Mutating an antibody against the S1 domain of polyribonucleotide nucleotidyltransferase

The starting design was an antibody Fv whose heavy and light chains closed around one loop of the S1 motif domain of Mycolicibacterium smegmatis polyribonucleotide nucleotidyltransferase. All structures and binding effects described here were computed, not measured.

Target sequence: GERFLGTVVKTTDFGAFVSLLPGRDGLVHISKLGKGKRIAKVEDVVKVGDKLRVEIADIDNRGKISLVLV

Starting design: VH: EVQLVQSGAEVKKPGASVKVSCKASGYTFTDASIHWVRQAPGQGLEWIGGIFLFIGKTVYRRKFQGRVTMTADTSTSTVYMELSSLRSEDTAVYYCARTTVDHPYDVWGQGTLVTVSS VL: DVQVTQSPSSLSASVGDRVTITCRSSQSLLDLFGENELSWYLHKPGKAPQLLIYEASKRFSGVPDRFSGSGSGTDFTLTISSLQPEDFATYYCMQSLGSVATFGQGTKVEIK

Folding the sequences together gives this model.
Amino acid sequence: GERFLGTVVKTTDFGAFVSLLPGRDGLVHISKLGKGKRIAKVEDVVKVGDKLRVEIADIDNRGKISLVLV
Amino acid sequence: EVQLVQSGAEVKKPGASVKVSCKASGYTFTDASIHWVRQAPGQGLEWIGGIFLFIGKTVYRRKFQGRVTMTADTSTSTVYMELSSLRSEDTAVYYCARTTVDHPYDVWGQGTLVTVSS
Amino acid sequence: DVQVTQSPSSLSASVGDRVTITCRSSQSLLDLFGENELSWYLHKPGKAPQLLIYEASKRFSGVPDRFSGSGSGTDFTLTISSLQPEDFATYYCMQSLGSVATFGQGTKVEIK
């Protein structure tokens, strides 16, 4: 549940990777980018360099971080 | 060189607790998670749980929930696993292993034999 | 919990043989990051396990080319193309989808 002001470092067709700290990225899945609206493309709402306020939603066994917008 | 060095063998009686240490070196301690895996005699590998050092979160296999606690001391780069209410079936070699987002369980400790006998 | 089942439980083979071990998952191991969360480990008595293959098909650093992994979703295979004397060991698949990891029951590869 910790919150960060992160920077988009990469977009893919399934979401946006957001840097939380040097060497620590998380994923905002495309389903979480629309604020309740369906999105056709990640790039329609975010681009590399954008700042996003995010919260850690989940972490998998390898430590891959899932994020949600806050 | 990345290393995980575990504490030595333990002999315990049923009902006691054991605390095994795992000291990490050669990498930034909070960049990875540490997981514990055991092997009882004649059995396969069994994941016990893990500690995610970036956020301080622990996850345990349901079977061990309530009997296992994993903690870390960042000043010494050491993770601890404590297993309580020991039974004879807890006799096993206990391993710690490092996991990163790139490589799962890529570095393992040497193992710690815990023997539970009356 | 996601379960993984290996086949066979054991096998006997000679040096030079091609060995195939399968791992079947109770659900798809493809995660939201686009990776199959299945890895393979080698374990010899008295030694710690060693990572061989991760993300179903990626060979870990220093692992010989004779080891390869394949499969996606629910069905995965480890292949040893030409078995060497040092390859007699027990092999485990492991799923790491979500926060919990699960090992298969193991496949013991014995000298014939």
């Amino acid at each position: 549940g910790e919150r960060f002001l992160g920077t988009v470092v990469k977009t893919t067709d399934f979401g946006a990777f957001v840097s939380l700290l040097p060497g620590r990225d998380g994923l905002v899945h495309i389903s979480k980018l629309g604020k309740g609206k369906r999105i056709a493309k990640v790039e329609d709402v975010v681009k590399v360099g954008d700042k996003l306020r995010v919260e850690i939603a989940d972490i998998d066994n390898r430590g891959k971080i899932s994020l949600v917008l806050v | 060189e990345v290393q995980l060095v575990q504490s030595g063998a333990e002999v315990k009686k049923p009902g006691a607790s054991v605390k095994v240490s795992c000291k990490a070196s050669g990498y930034t301690f909070t960049d990875a998670s540490i997981h514990w895996v055991r092997q009882a005699p004649g059995q396969g590998l069994e994941w016990i749980g893990g500690i995610f050092l970036f956020i301080g979160k622990t996850v345990y296999r349901r079977k061990f929930q309530g009997r296992v606690t994993m903690t870390a001391d960042t000043s010494t780069s050491t993770v601890y696993m404590e297993l309580s209410s020991l039974r004879s079936e807890d006799t096993a070699v206990y391993y710690c292993a490092r996991t990163t987002v790139d490589h799962p369980y890529d570095v393992w400790g040497q193992g710690t034999l815990v023997t539970v006998s009356s | 919990d996601v379960q993984v089942t290996q086949s066979p439980s054991s096998l006997s083979a000679s040096v030079g043989d091609r060995v195939t071990i399968t791992c079947r998952s109770s659900q798809s191991l493809l995660d939201l990051f686009g990776e199959n969360e299945l890895s393979w480990y080698l374990h010899k008595p008295g030694k710690a396990p060693q990572l061989l293959i991760y993300e179903a098909s990626k060979r870990f650093s220093g692992v010989p080319d004779r080891f390869s992994g394949s499969g996606s979703g629910t069905d995965f295979t480890l292949t040893i193309s030409s078995l060497q004397p040092e390859d007699f060991a027990t092999y485990y698949c492991m799923q790491s989808l979500g926060s919990v990891a699960t090992f298969g029951q193991g496949t013991k590869v014995e000298i014939k």

Numbering is sequential along each chain. Antibody residues are marked heavy or light, and unmarked residues belong to the target.

In the enclosed loop, N61 formed hydrogen bonds with heavy H35, heavy Y105 and the backbone of light G98 and light S99. R62 bonded to the CDR-H3 backbone, while acidic light-chain residues paired with both R62 and K64. Heavy F52, heavy F54 and light F33 covered the neighboring strands. This design was the first template, the best design so far, on which mutants were built.

Heavy T30W + F52R + I55L appeared to impair predicted binding. Heavy F52 had lain across I59, D60, N61 and G63, whereas arginine kept only I59. Heavy L55 shifted to E2, and heavy H35 lost its hold on N61. A flexible, charged side chain probably replaced the flat ring poorly.

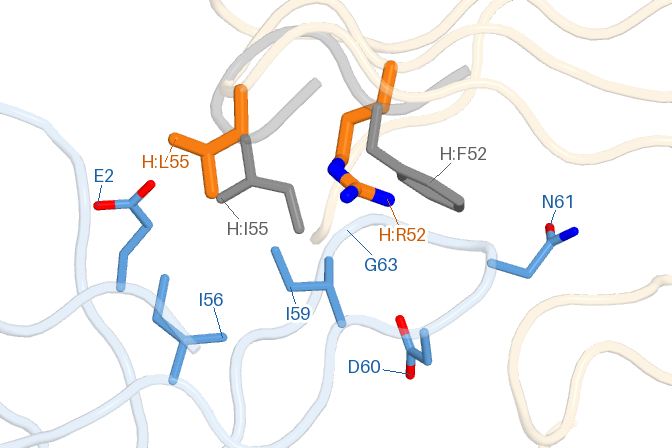
Heavy F52R + I55L is shown near E2, I59 and N61, with old side chains gray, new ones orange and target residues blue. Dashes in these pictures mark polar contacts in a single prediction; only those that persist from model to model count as bonds in the text.

Computationally, the mutant carrying heavy T100L + light E35A + light S96N bound comparably to the template. Light N96 added a hydrogen bond to N61, while the other two positions only grazed the target before and after. The extra bond brought no evident net gain, and the template stayed.

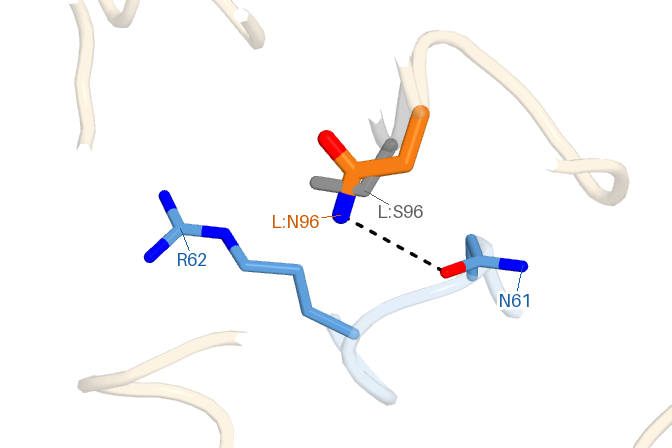
Light S96N is shown beside N61 and R62.

Engineered into the template, light Y54W + S96Q + A101Y greatly loosened predicted binding. No reliable pose emerged, so contacts could not explain the loss. All three mutations enlarged residues near N61 or R62 and may have crowded the loop.

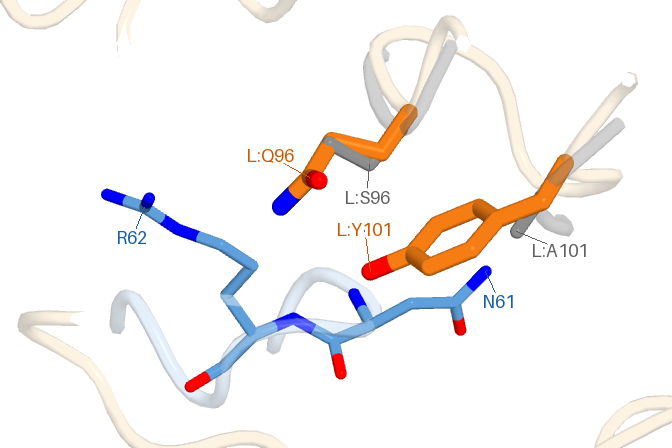
Light A101Y + S96Q is shown with N61 and R62.

Consider heavy V101S + light S96T + light G98Y, which tended to worsen modelled binding slightly. Heavy V101 had rested against G63 and K64. Serine lost both contacts and one hydrogen bond to R62, suggesting that a larger side chain helped seat the backbone.

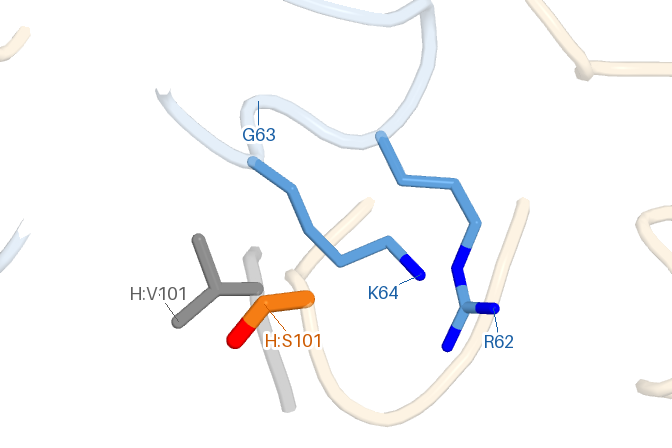
Heavy V101S is shown with R62, G63 and K64.

Heavy F54W + heavy V101E + light L32H appeared to have no effect on predicted binding. Each replacement kept its predecessor's contacts: tryptophan with L21, R24 and I65, glutamate with R62 through K64, and histidine with H29. The glutamate found no salt bridge, heavy D31 lost its own with R24, and the mutant was not kept.

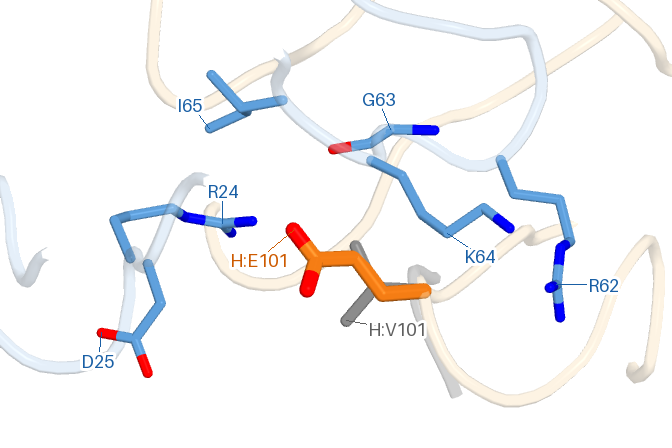
Heavy V101E is shown near R62, G63, K64 and I65.

In the calculations, heavy T30I + F52I + V101T bound unfavorably compared with the template. Heavy I30 and heavy T101 preserved the earlier contacts, but heavy I52 reached only I59, and N61 lost its packing against heavy H35 and heavy Y105. Removing the aromatic ring was again the likely cost.

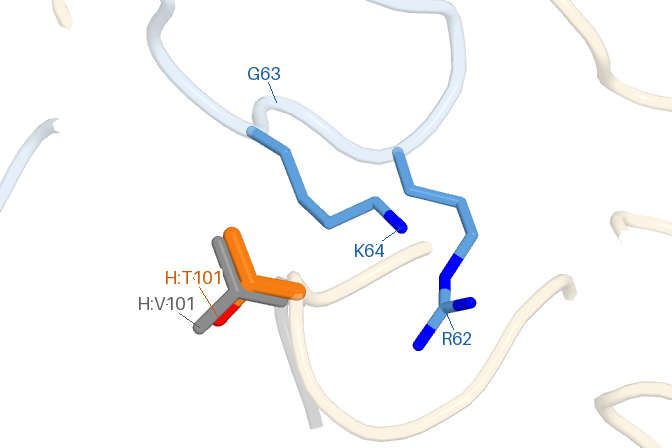
Heavy V101T is shown beside R62, G63 and K64.

Introduced into the template, heavy T99A + heavy Y105M + light S99P preserved predicted binding. Alanine largely withdrew from R62 and methionine gave up the tyrosine's hydrogen bond to N61, while proline retained its backbone bond. A new bond from heavy S33 to the N61 backbone may have compensated. The template was unchanged.

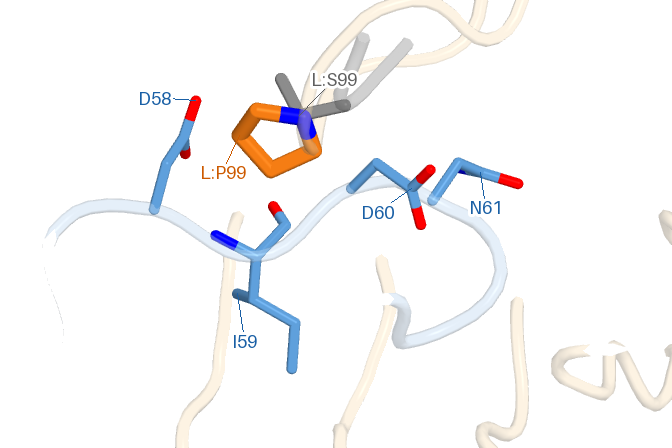
Light S99P is shown alongside D58 through N61.

Take heavy V101T + heavy Y105F + light V100P, which sharply worsened computed binding. The complex could not be placed with confidence, leaving the cause uncertain. Phenylalanine lacked the hydroxyl available for bonding to N61, but methionine had lacked it too, so distortion of CDR-L3 by proline was another suspect.

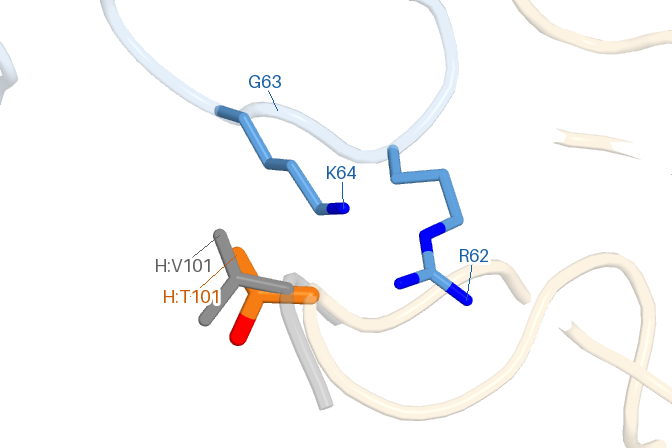
Heavy V101T is shown with R62, G63 and K64.

Heavy H35Q + light F33I + light E37Y appeared to impair predicted binding severely. Glutamine still bonded to N61, but light I33 touched F14 instead of F17, L27 and K64. Light Y37 stayed against R62 and K64 without the glutamate's salt bridges. Losing both aromatic coverage and charge pairing plausibly outweighed the contacts gained.

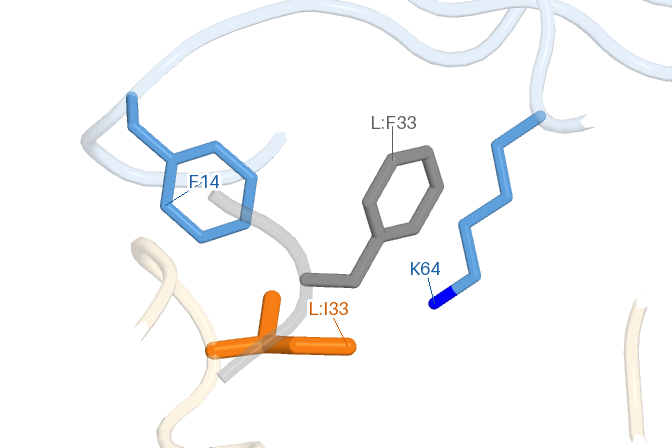
Light F33I is shown near F14 and K64, with the old binder laid onto the new pose.

Computationally, heavy T100Q + light F33E + light E37Y bound less well than the template. Light Y37 again forfeited two salt bridges, although light E33 formed one with K64 and touched F14 and F17. That replacement charge may have softened the damage.

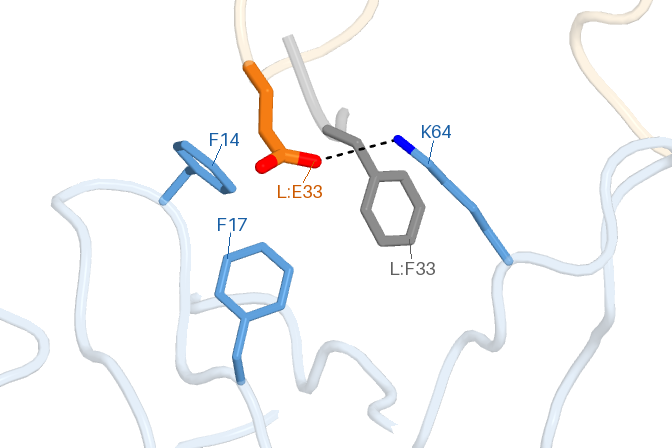
Light F33E is shown near F14, F17 and K64, with the old binder overlaid on the new pose.

Built into the template, heavy T30I + T99A + V101T slightly tightened predicted binding, and this mutant became the template. The contacts did not explain the gain: heavy I30 lost a backbone bond to R24, heavy A99 drew back from R62, and heavy T101 behaved like valine. The result did strengthen the case against heavy F52I, which had accompanied two of these mutations earlier.

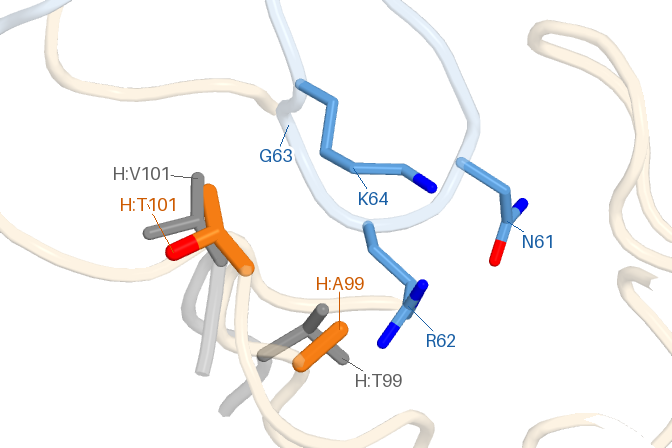
Heavy V101T + T99A is shown beside N61 through K64.

Consider heavy P104D + light L32S + light S99Y, which greatly worsened modelled binding. Light S32 traded packing on H29 for a backbone hydrogen bond, and light Y99 reached I59. Heavy D104 still touched R62, but heavy T101 lost a bond to R62 and its contact with G63. Removing the rigid proline may have unsettled CDR-H3.

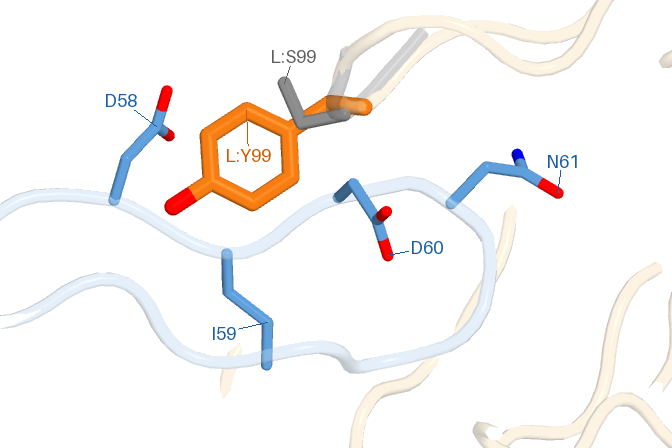
Light S99Y is shown alongside D58 through N61.

Heavy S33A + heavy T101V + light S96N appeared to leave predicted binding unchanged and was not kept. Heavy A33 remained at the fringe of N61, and the restored valine held R62 and K64 but not G63. Light N96 rested against N61 much as serine had, this time without a hydrogen bond.

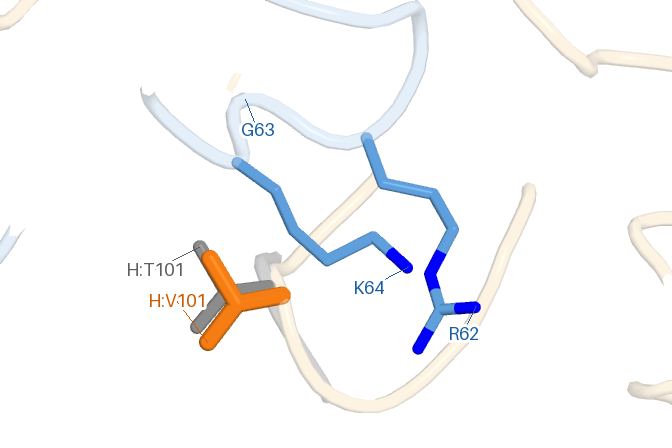
Heavy T101V is shown with R62, G63 and K64.

By computation, light D31E + E35Q + G98R bound unfavorably compared with the template. Light E31 kept the K64 salt bridge and escaped the like charge of D60, but light Q35 drifted off the target and light L32 left H29. Removing an acid and adding an arginine probably suited the positive R62 and K64 patch poorly.

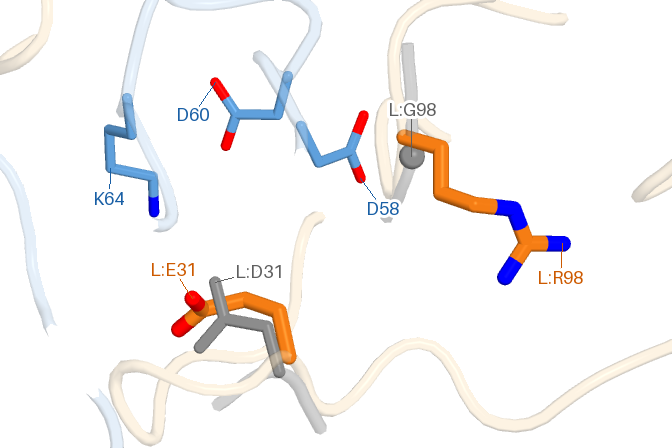
Light G98R + D31E is shown near D58, D60 and K64.

Engineered into the template, heavy S33A + heavy T101V + light G34N tightened predicted binding, and all three were carried forward. Light N34 reached F14, where glycine had made no lasting contact, and neighboring light E35 gained salt bridges to R62 and K64. The same heavy mutations had been neutral alongside light S96N, making light G34N the likeliest source of the gain.

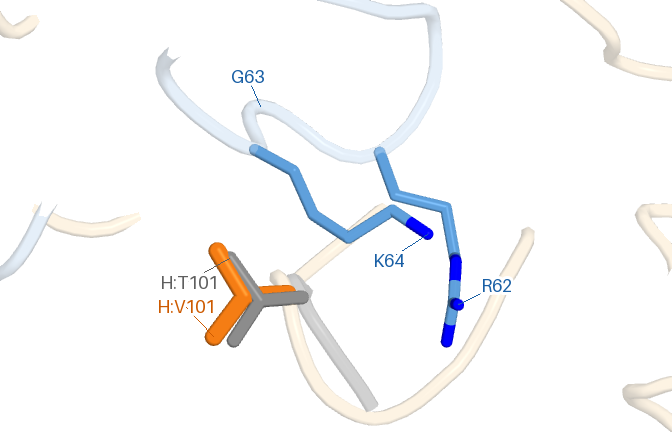
Heavy T101V is shown beside R62, G63 and K64.

Take light L32D + S96D + L97V, which tended to improve modelled binding slightly and became the template. Light D32 kept the H29 contact, light V97 stayed off the target, and light D96 touched R62 as well as N61. Heavy T100 also gained a backbone bond to R62. Extra negative charge near that arginine may have helped, although no new salt bridge formed.

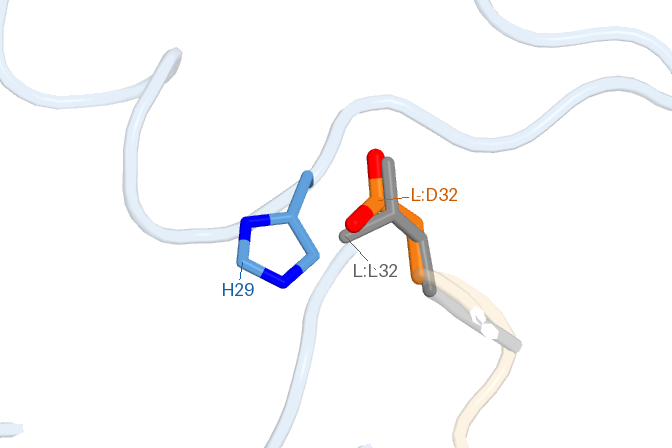
Light L32D is shown beside H29.

That mutant was the best overall, with a confidently modelled interface and far better predicted binding than the start. It carried heavy T30I + S33A + T99A and light L32D + G34N + S96D + L97V, with heavy V101 restored.

Final design: VH: EVQLVQSGAEVKKPGASVKVSCKASGYTFIDAAIHWVRQAPGQGLEWIGGIFLFIGKTVYRRKFQGRVTMTADTSTSTVYMELSSLRSEDTAVYYCARATVDHPYDVWGQGTLVTVSS VL: DVQVTQSPSSLSASVGDRVTITCRSSQSLLDDFNENELSWYLHKPGKAPQLLIYEASKRFSGVPDRFSGSGSGTDFTLTISSLQPEDFATYYCMQDVGSVATFGQGTKVEIK

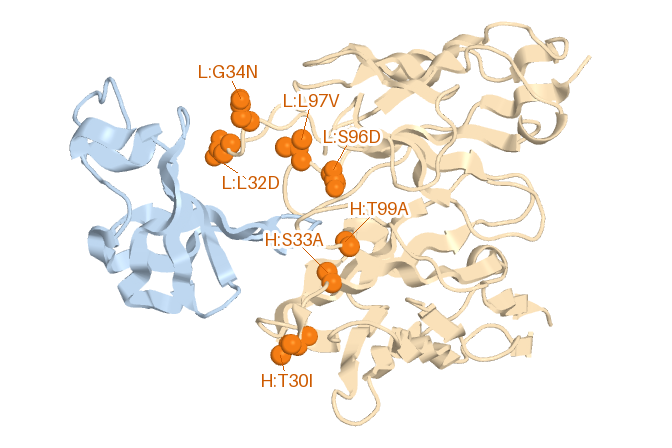
The whole final complex is shown with the target pale blue, the binder pale orange and side chains that differ from the start as orange spheres.

The predictions favored a binder that held N61 and R62 through hydrogen bonds from heavy H35 and the CDR-H3 and CDR-L3 backbones. They favored acids around R62 and K64, at light 31, 35, 37 and 55 and perhaps light 96. Aromatic rings at heavy 52, heavy 54 and light 33 suited the flanking strands, and asparagine at light 34 extended the interface to F14. Heavy 101 accepted valine, threonine or glutamate, each able to reach K64.

Because mutations came in groups, the warnings remain inferences. The predictions argued against removing the rings at heavy 52 and light 33, replacing light E37 or heavy P104, and putting bulky or positive side chains into CDR-L3 beside N61.